Designing a minibinder against alkyl hydroperoxide reductase from Paenibacillus alba

The surface that this binder covers on alkyl hydroperoxide reductase, an enzyme that breaks down peroxides, is a mixed one. Two stretches of helix supply most of it, offering nonpolar side chains interspersed with acidic ones, and neighboring loops add a tyrosine, a cysteine and another aspartate. The binder is a 64-residue minibinder that lays three helices across this patch. Both the shapes and the verdicts below are a structure prediction model's reading of the interface, and nothing here was measured in a laboratory.

Target sequence: MKSQLIKDTGPEKGEEILTQTFRSYDGNDIELNFASNGATLICLSLYCSHCVDLLPQISVIREQSGLEVYLFIDGDKEDLVELSEYFQWDFSLILLSIDQMFSCFQVSHHPFVIVVDGYGIVKSKGIIYNAEDFIKLTQMTEVV

Starting design: QFEEIERLLRRFGLDPEELYEFLEFIYERIYPRRAGRSRYRRMYEYYRRRFRLAEEYLRRNGRQ

In silico complex, binder last:
């Protein structure tokens, strides 16, 4: 059963996510860029087992959506280096604390995904535990 | 019990060797580095258990 009564988790659908700049885990500036087809923003914590369990499927989620991925992780810089090397991630990886995820995106539950279109408008958002949940979230279909 | 590992295999779409390698990476590379931090102790113990289950599962895999 989905929790449909969590009113203050994540941005509202139809709300605009403003472009902003973050510091990449490796020290470079990353500006959110939704291009012409949008992006998938993923908020994780290394203090959350459901988040760590999702790590092997981030590349699958990127492939399934066909969108740029911005991965925000609460943890230590060294761990992000290890993760990026292990998974060979080539998308944006940003060290961001739980408090910053709330300040920037109103995200207070994890793992959390936000899908925006090319204008930064939130199309889908919610908690996912695997790539199948992501598909359901983006299709907005009821479970049969 | 192997129910948890089989559930993880299904959920993640990983074969048993891939799951073992991932759990080994997490258990040995990520969390041992943090083992001295109390806030990570539960995570370390959690992934240690899963790693051991995956290890046992692979050891018995040849008797399918």
């Amino acid at each position: 059963m989905k929790s449909q009564l969590i009113k203050d988790t994540g941005p509202e659908k139809g709300e605009e996510i403003l472009t902003q700049t973050f510091r990449s885990y490796d020290g470079n500036d990353i500006e959110l860029n939704f291009a012409s087809n949008g992006a998938t923003l993923i908020c994780l914590s290394l203090y959350c087992s459901h988040c760590v369990d999702l790590l092997p499927q981030i590349s699958v989620i990127r492939e399934q959506s066909g969108l740029e991925v911005y991965l925000f992780i609460d943890g230590d810089k060294e761990d992000l280096v290890e993760l990026s090397e292990y998974f060979q991630w080539d998308f944006s990886l940003i060290l961001l604390s739980i408090d910053q995820m709330f300040s920037c995106f109103q995200v207070s539950h994890h793992p959390f995904v936000i899908v925006v279109d090319g204008y930064g408008i939130v199309k889908s958002k919610g908690i996912i535990y695997n790539a199948e949940d992501f598909i359901k979230l983006t299709q907005m279909t009821e479970v049969v | 019990q192997f129910e948890e590992i089989e559930r993880l295999l299904r959920r993640f779409g990983l074969d048993p060797e891939e799951l073992y390698e991932f759990l080994e990476f997490i258990y040995e590379r990520i969390y041992p580095r943090r083992a001295g931090r109390s806030r990570y102790r539960r995570m370390y113990e959690y992934y240690r258990r899963r790693f051991r289950l995956a290890e046992e599962y692979l050891r018995r895999n040849g008797r399918q």

In the starting model, the binder's helix 1 and the loop after it lay near the target's D53, P56 and Q57. F12 packed against D53, and its backbone hydrogen-bonded to Q57. From helix 2, F22 sat against the target's V52, P56 and F87, while F25 lay on E82, L83 and Y86. Arginines R29, R33 and R34 formed salt bridges with the acidic residues D76, D79 and E82. Helix 3 covered the other side of the patch, where Y40, M43, Y46 and Y47 met the target's Y47, C48, S49, V52 and D53. Each variant below carried one change and was compared with the incumbent, the best design up to that point.

The first variant was R37H, in the loop between helices 2 and 3. The model saw no real difference in how likely it was to bind, and the starting design stayed the incumbent. Neither the arginine nor the histidine held a steady contact with the target. A side chain that makes no lasting contact probably has little to lose when it is exchanged.

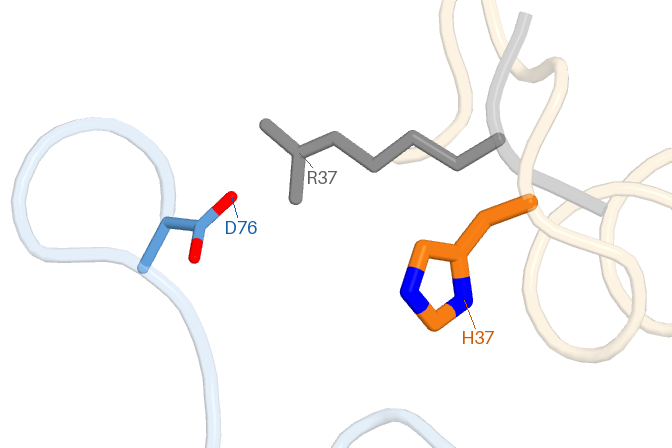
Close-up of R37H near the target's D76, with the old side chain in gray, the new one in orange and the target's residue in blue. Each close-up shows one of several predicted models, with close polar atoms joined by dashes; a bond that most other predictions lack is treated as absent in the text.

Next came F12M, on helix 1. This variant was much more likely to bind, by the model, and it became the incumbent. The phenylalanine had rested on the target's D53; the methionine kept that contact and added P56, with the backbone hydrogen bond to Q57 intact. The binder's F22 also gained contact with L55, although R11 lost its own backbone hydrogen bond to Q57. Methionine's slim, flexible nonpolar chain probably suits the proline here better than a rigid ring does.

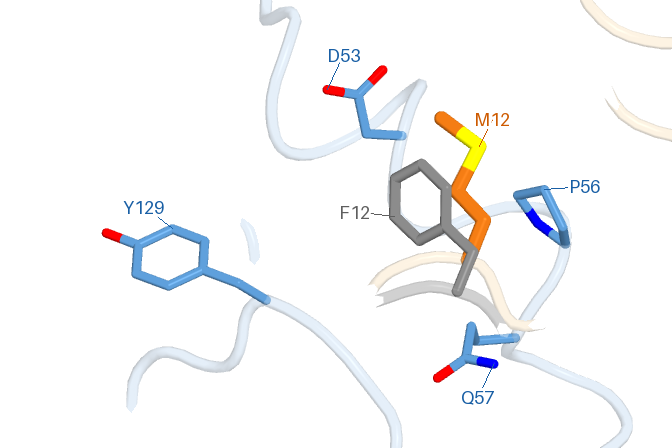
Close-up of F12M with the target's D53, P56, Q57 and Y129.

In Y46L, a tyrosine on helix 3 gave way to leucine. The change was predicted to stabilize the complex, and this variant was carried forward. The contacts do not show why. The tyrosine had packed against the target's S49, which the leucine only grazed, and the binder's R11 lost its salt bridge with D53. On paper the interface shrank, so the source of the gain remains open.

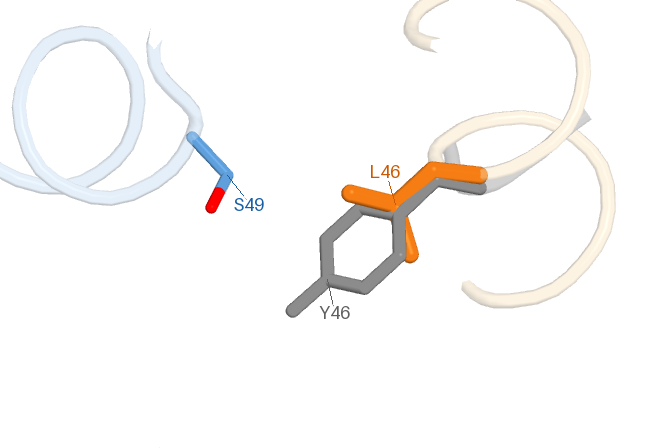
Close-up of Y46L beside the target's S49.

R34K exchanged one positively charged side chain for another in the loop after helix 2. The model rated the variant level with the incumbent, which was kept. Arginine had made salt bridges with the target's D76 and D79 and had also packed against both. Lysine preserved the two salt bridges but not the packing, which suggests that the positive charge is what counts most at this position.

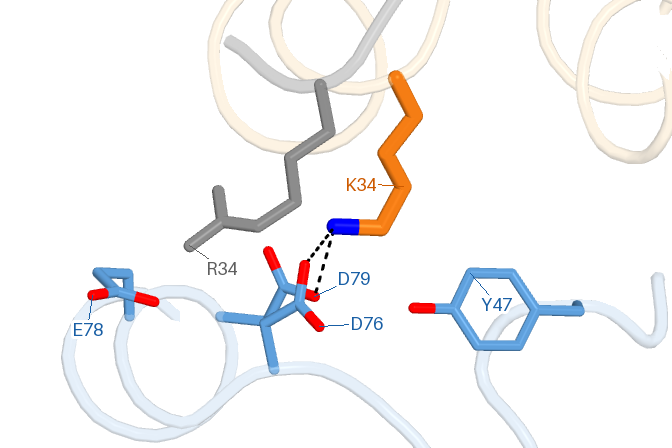
Close-up of R34K with the target's Y47, D76, E78 and D79.

The M43D variant placed an aspartate in the middle of helix 3. It was less likely to bind, by the model, and was not kept. M43 had packed against the target's Y47, C48 and S49, whereas the aspartate kept only a faint touch on Y47. The binder's Y40 lost its hydrogen bond to that same tyrosine, while R11 regained a salt bridge with D53. A short, charged side chain is probably a poor replacement for a long nonpolar one that was covering this surface.

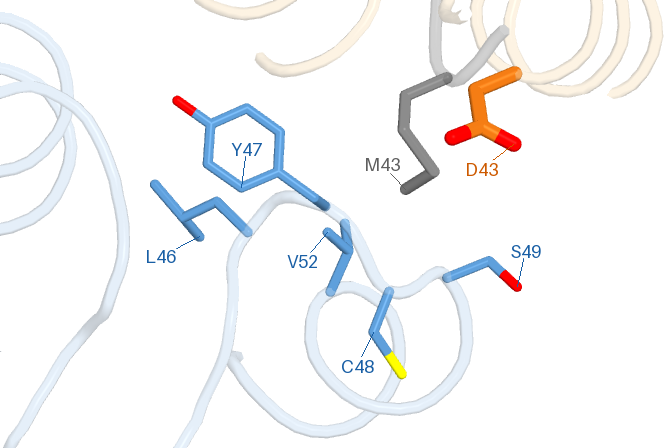
Close-up of M43D with the target's L46, Y47, C48, S49 and V52.

F25M changed a phenylalanine on helix 2. The variant was far less likely to bind, by the model, and the incumbent stood. F25 had lain across the target's E82, L83 and Y86. With methionine there, the model could not place the variant reliably, so no new contacts can be read. Methionine is nonpolar too, so the loss may reflect a need for the aromatic ring.

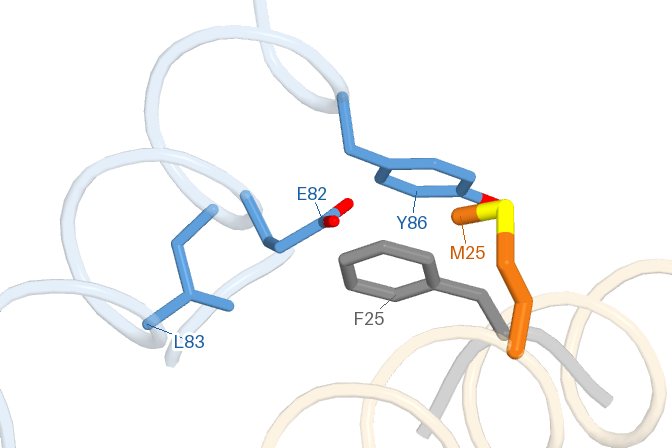
Close-up of F25M, the variant laid onto the earlier design's pose, with the target's E82, L83 and Y86.

In M12R, the methionine on helix 1 became an arginine. This was predicted to destabilize the complex severely, and the methionine stayed. The arginine formed a salt bridge with the target's D53 and a hydrogen bond to that residue's backbone, and the binder's backbone bond to Q57 survived. What disappeared was the contact with P56. The new polar bonds apparently did not make up for the lost nonpolar contact.

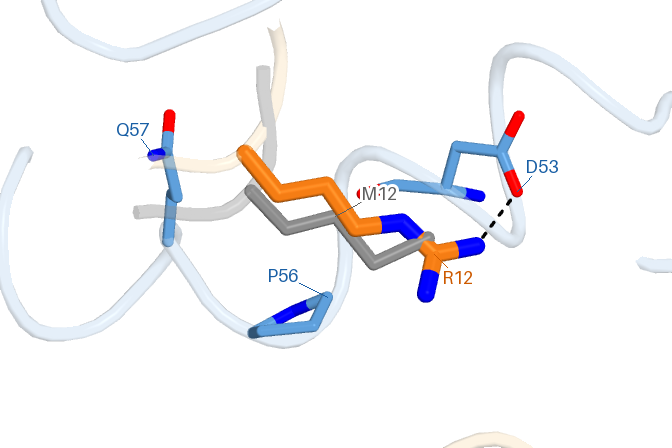
Close-up of M12R with the target's D53, P56 and Q57.

F25E put a negatively charged side chain at position 25 on helix 2. By the model, the variant was far less likely to bind, and it was dropped. The phenylalanine's contacts with the target's E82, L83 and Y86 had no readable successor, because the model again gave no trustworthy placement. A glutamate facing E82 would set like charges near each other, a likely handicap on top of losing the ring.

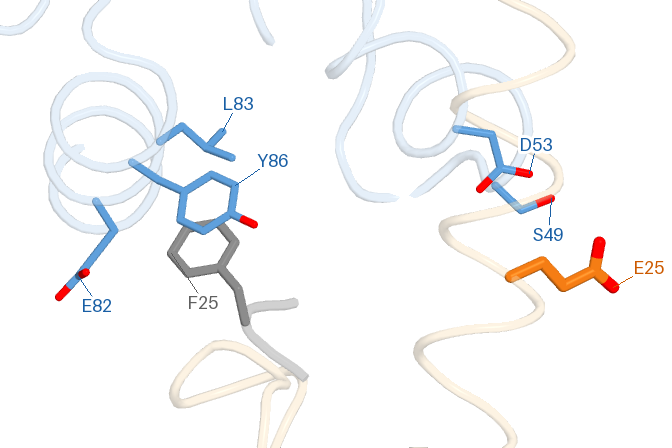
Close-up of F25E, the variant laid onto the earlier design's pose, with the target's S49, D53, E82, L83 and Y86.

M12H introduced histidine at position 12 of helix 1. The model predicted a much less stable complex, so the incumbent was unchanged. Histidine still packed against the target's D53, hydrogen-bonded to its backbone, and left the binder's backbone bond to Q57 in place. Two further backbone hydrogen bonds even appeared, from the binder's R11 to N130 and from E21 to Y86. Contact with P56 was gone, however, and a polar ring is probably a weak partner for that nonpolar residue.

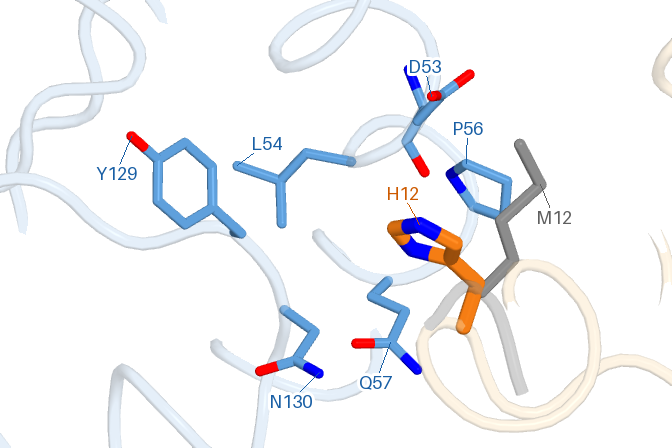
Close-up of M12H with the target's D53, L54, P56, Q57, Y129 and N130.

The R11P variant changed the neighboring residue on helix 1. It came out about as likely to bind as the incumbent, by the model, and was not carried forward. In the incumbent, R11 only brushed the target's H50, D53, Q57, Y129 and N130, and proline brushed just Q57 and N130. With contacts that light on both sides, a small effect is unsurprising.

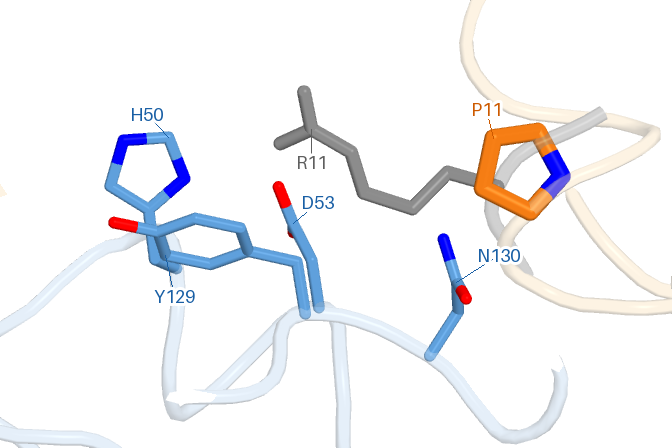
Close-up of R11P with the target's H50, D53, Y129 and N130.

Y47H replaced a tyrosine on helix 3 with histidine. The complex was predicted to be destabilized, and the tyrosine was retained. The binder's Y47 had hydrogen-bonded to the target's D53 and to the backbone of S49, while packing against S49 and V52. Histidine kept only the packing on V52. The binder's R11 picked up a salt bridge with D53, but the smaller ring probably could not replace the tyrosine's combined polar and nonpolar contacts.

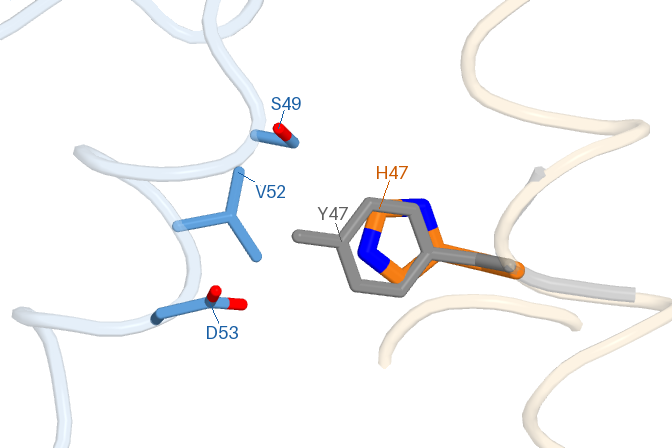
Close-up of Y47H with the target's S49, V52 and D53.

With Y40P, a proline entered helix 3. The variant was far less likely to bind, by the model, and the incumbent remained. The binder's Y40 had packed against the target's Y47 and hydrogen-bonded to both Y47 and D79; the proline held no steady contact at all. Losses spread further, to I30's packing on E82 and R37's salt bridge with D76. Proline tends to disrupt helices, so the damage may come from the backbone as well as from the missing tyrosine.

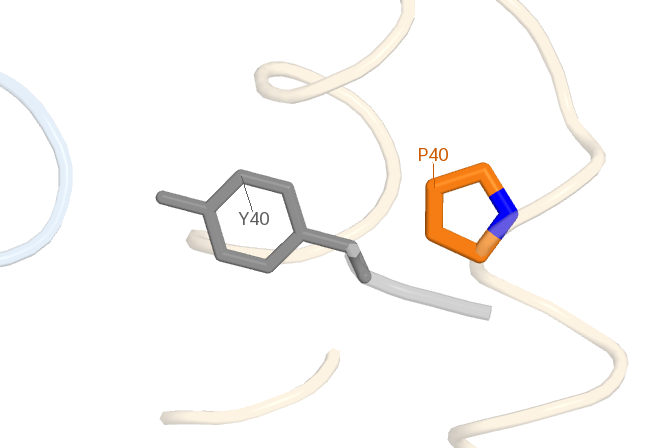
Close-up of Y40P, the old binder laid onto the new pose, with no target residue close enough to be drawn.

M12F returned position 12 to the phenylalanine of the starting design, this time alongside L46. The model judged it far less likely to bind, and methionine was kept. The ring packed against the target's D53 and Q57 and kept the backbone hydrogen bond to Q57, but it missed P56, and the binder's F22 lost its contact with L55. This mirrors the earlier F12M comparison and again suggests that a bulky, rigid ring fits less well here than methionine.

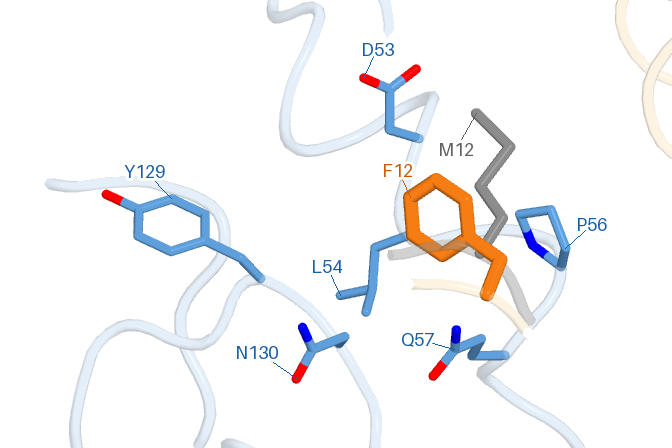
Close-up of M12F with the target's D53, L54, P56, Q57, Y129 and N130.

F25I tested a branched nonpolar side chain at position 25 of helix 2. It was predicted to destabilize the complex greatly, and phenylalanine held its place. The incumbent's contacts with the target's E82, L83 and Y86 could not be followed into the variant, which the model did not position with confidence. Isoleucine is nonpolar but not aromatic, so greasiness alone seems not to be enough.

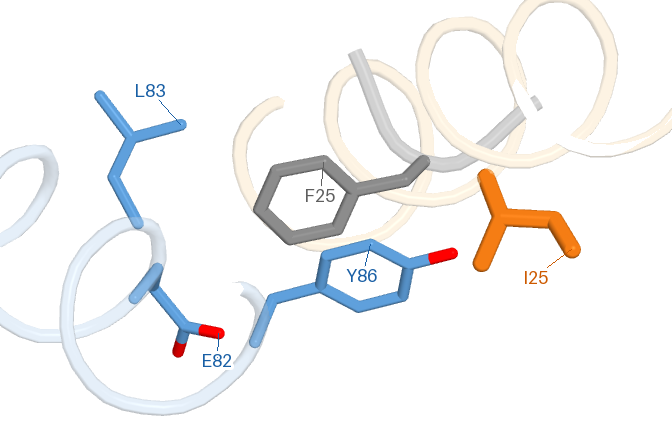
Close-up of F25I with the target's E82, L83 and Y86.

R11E reversed the charge at position 11 of helix 1. The model found the variant and the incumbent about equally likely to bind, and the arginine stayed. Arginine's light touches on five target residues shrank to light touches on Q57 and N130. Because the side chain was only loosely engaged to begin with, even its charge appears to matter little.

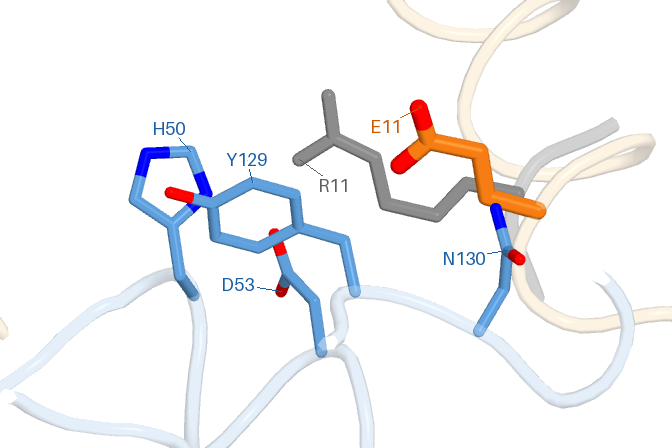
Close-up of R11E with the target's H50, D53, Y129 and N130.

P32L replaced a proline near the end of helix 2 with leucine. This variant was more likely to bind, by the model, and it became the incumbent. Neither side chain held a steady contact with the target, so any benefit must be indirect. Nearby, the binder's R29 gained packing on E82 and M43 gained V52, while I30 lost L83. Leucine generally suits a helix better than proline does, which may have helped, but these small shifts do not settle the matter.

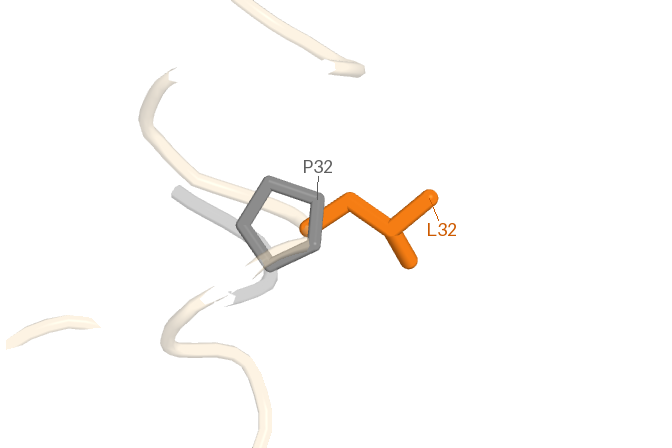
Close-up of P32L, with no target residue close enough to be drawn.

The best design overall therefore carried F12M/Y46L/P32L. It was predicted to be far more likely to bind than the starting design, with a confidently modelled interface.

Final design: QFEEIERLLRRMGLDPEELYEFLEFIYERIYLRRAGRSRYRRMYELYRRRFRLAEEYLRRNGRQ

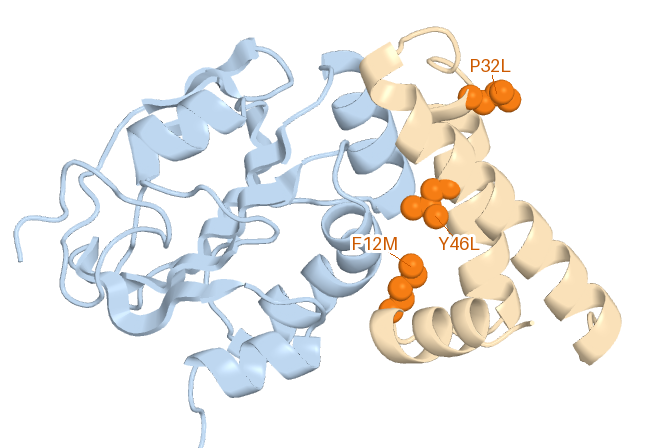
The whole final complex, with the target in pale blue, the binder in pale orange and the side chains that differ from the start shown as orange spheres.

For this target, the predictions favor a binder with a few well-matched nonpolar and aromatic side chains, framed by positive charge. Position 12 wants methionine: it alone reached the target's P56, and phenylalanine, arginine and histidine all fared far worse. Position 25 wants phenylalanine against E82, L83 and Y86, since methionine, isoleucine and glutamate were each predicted to be severely damaging. On helix 3, the predictions favor methionine over aspartate at 43, and tyrosine over histidine at 47, where it can both pack and hydrogen-bond. Tyrosine is also preferred at 40, although only proline was tried there, so the side chain's role cannot be separated from the helix's.

Position 34 faces the target's D76 and D79 and accepts either arginine or lysine, which points to a need for positive charge. Positions 11 and 37 looked tolerant of the changes tried. Leucine was favored at 46 and 32, for reasons the contacts leave unclear. F22, L14, I26, R29, I30, R33 and R50 also touch the target in the final model, but they were never varied, so their importance is untested.

The predictions advise against putting charge where nonpolar contact is needed, as at 12, 25 and 43, and against proline within helix 3. They also caution against counting polar bonds as gains in themselves. M12R gained a salt bridge with the target's D53, and so did R11 in the M43D and Y47H variants, yet all three were predicted to bind less well.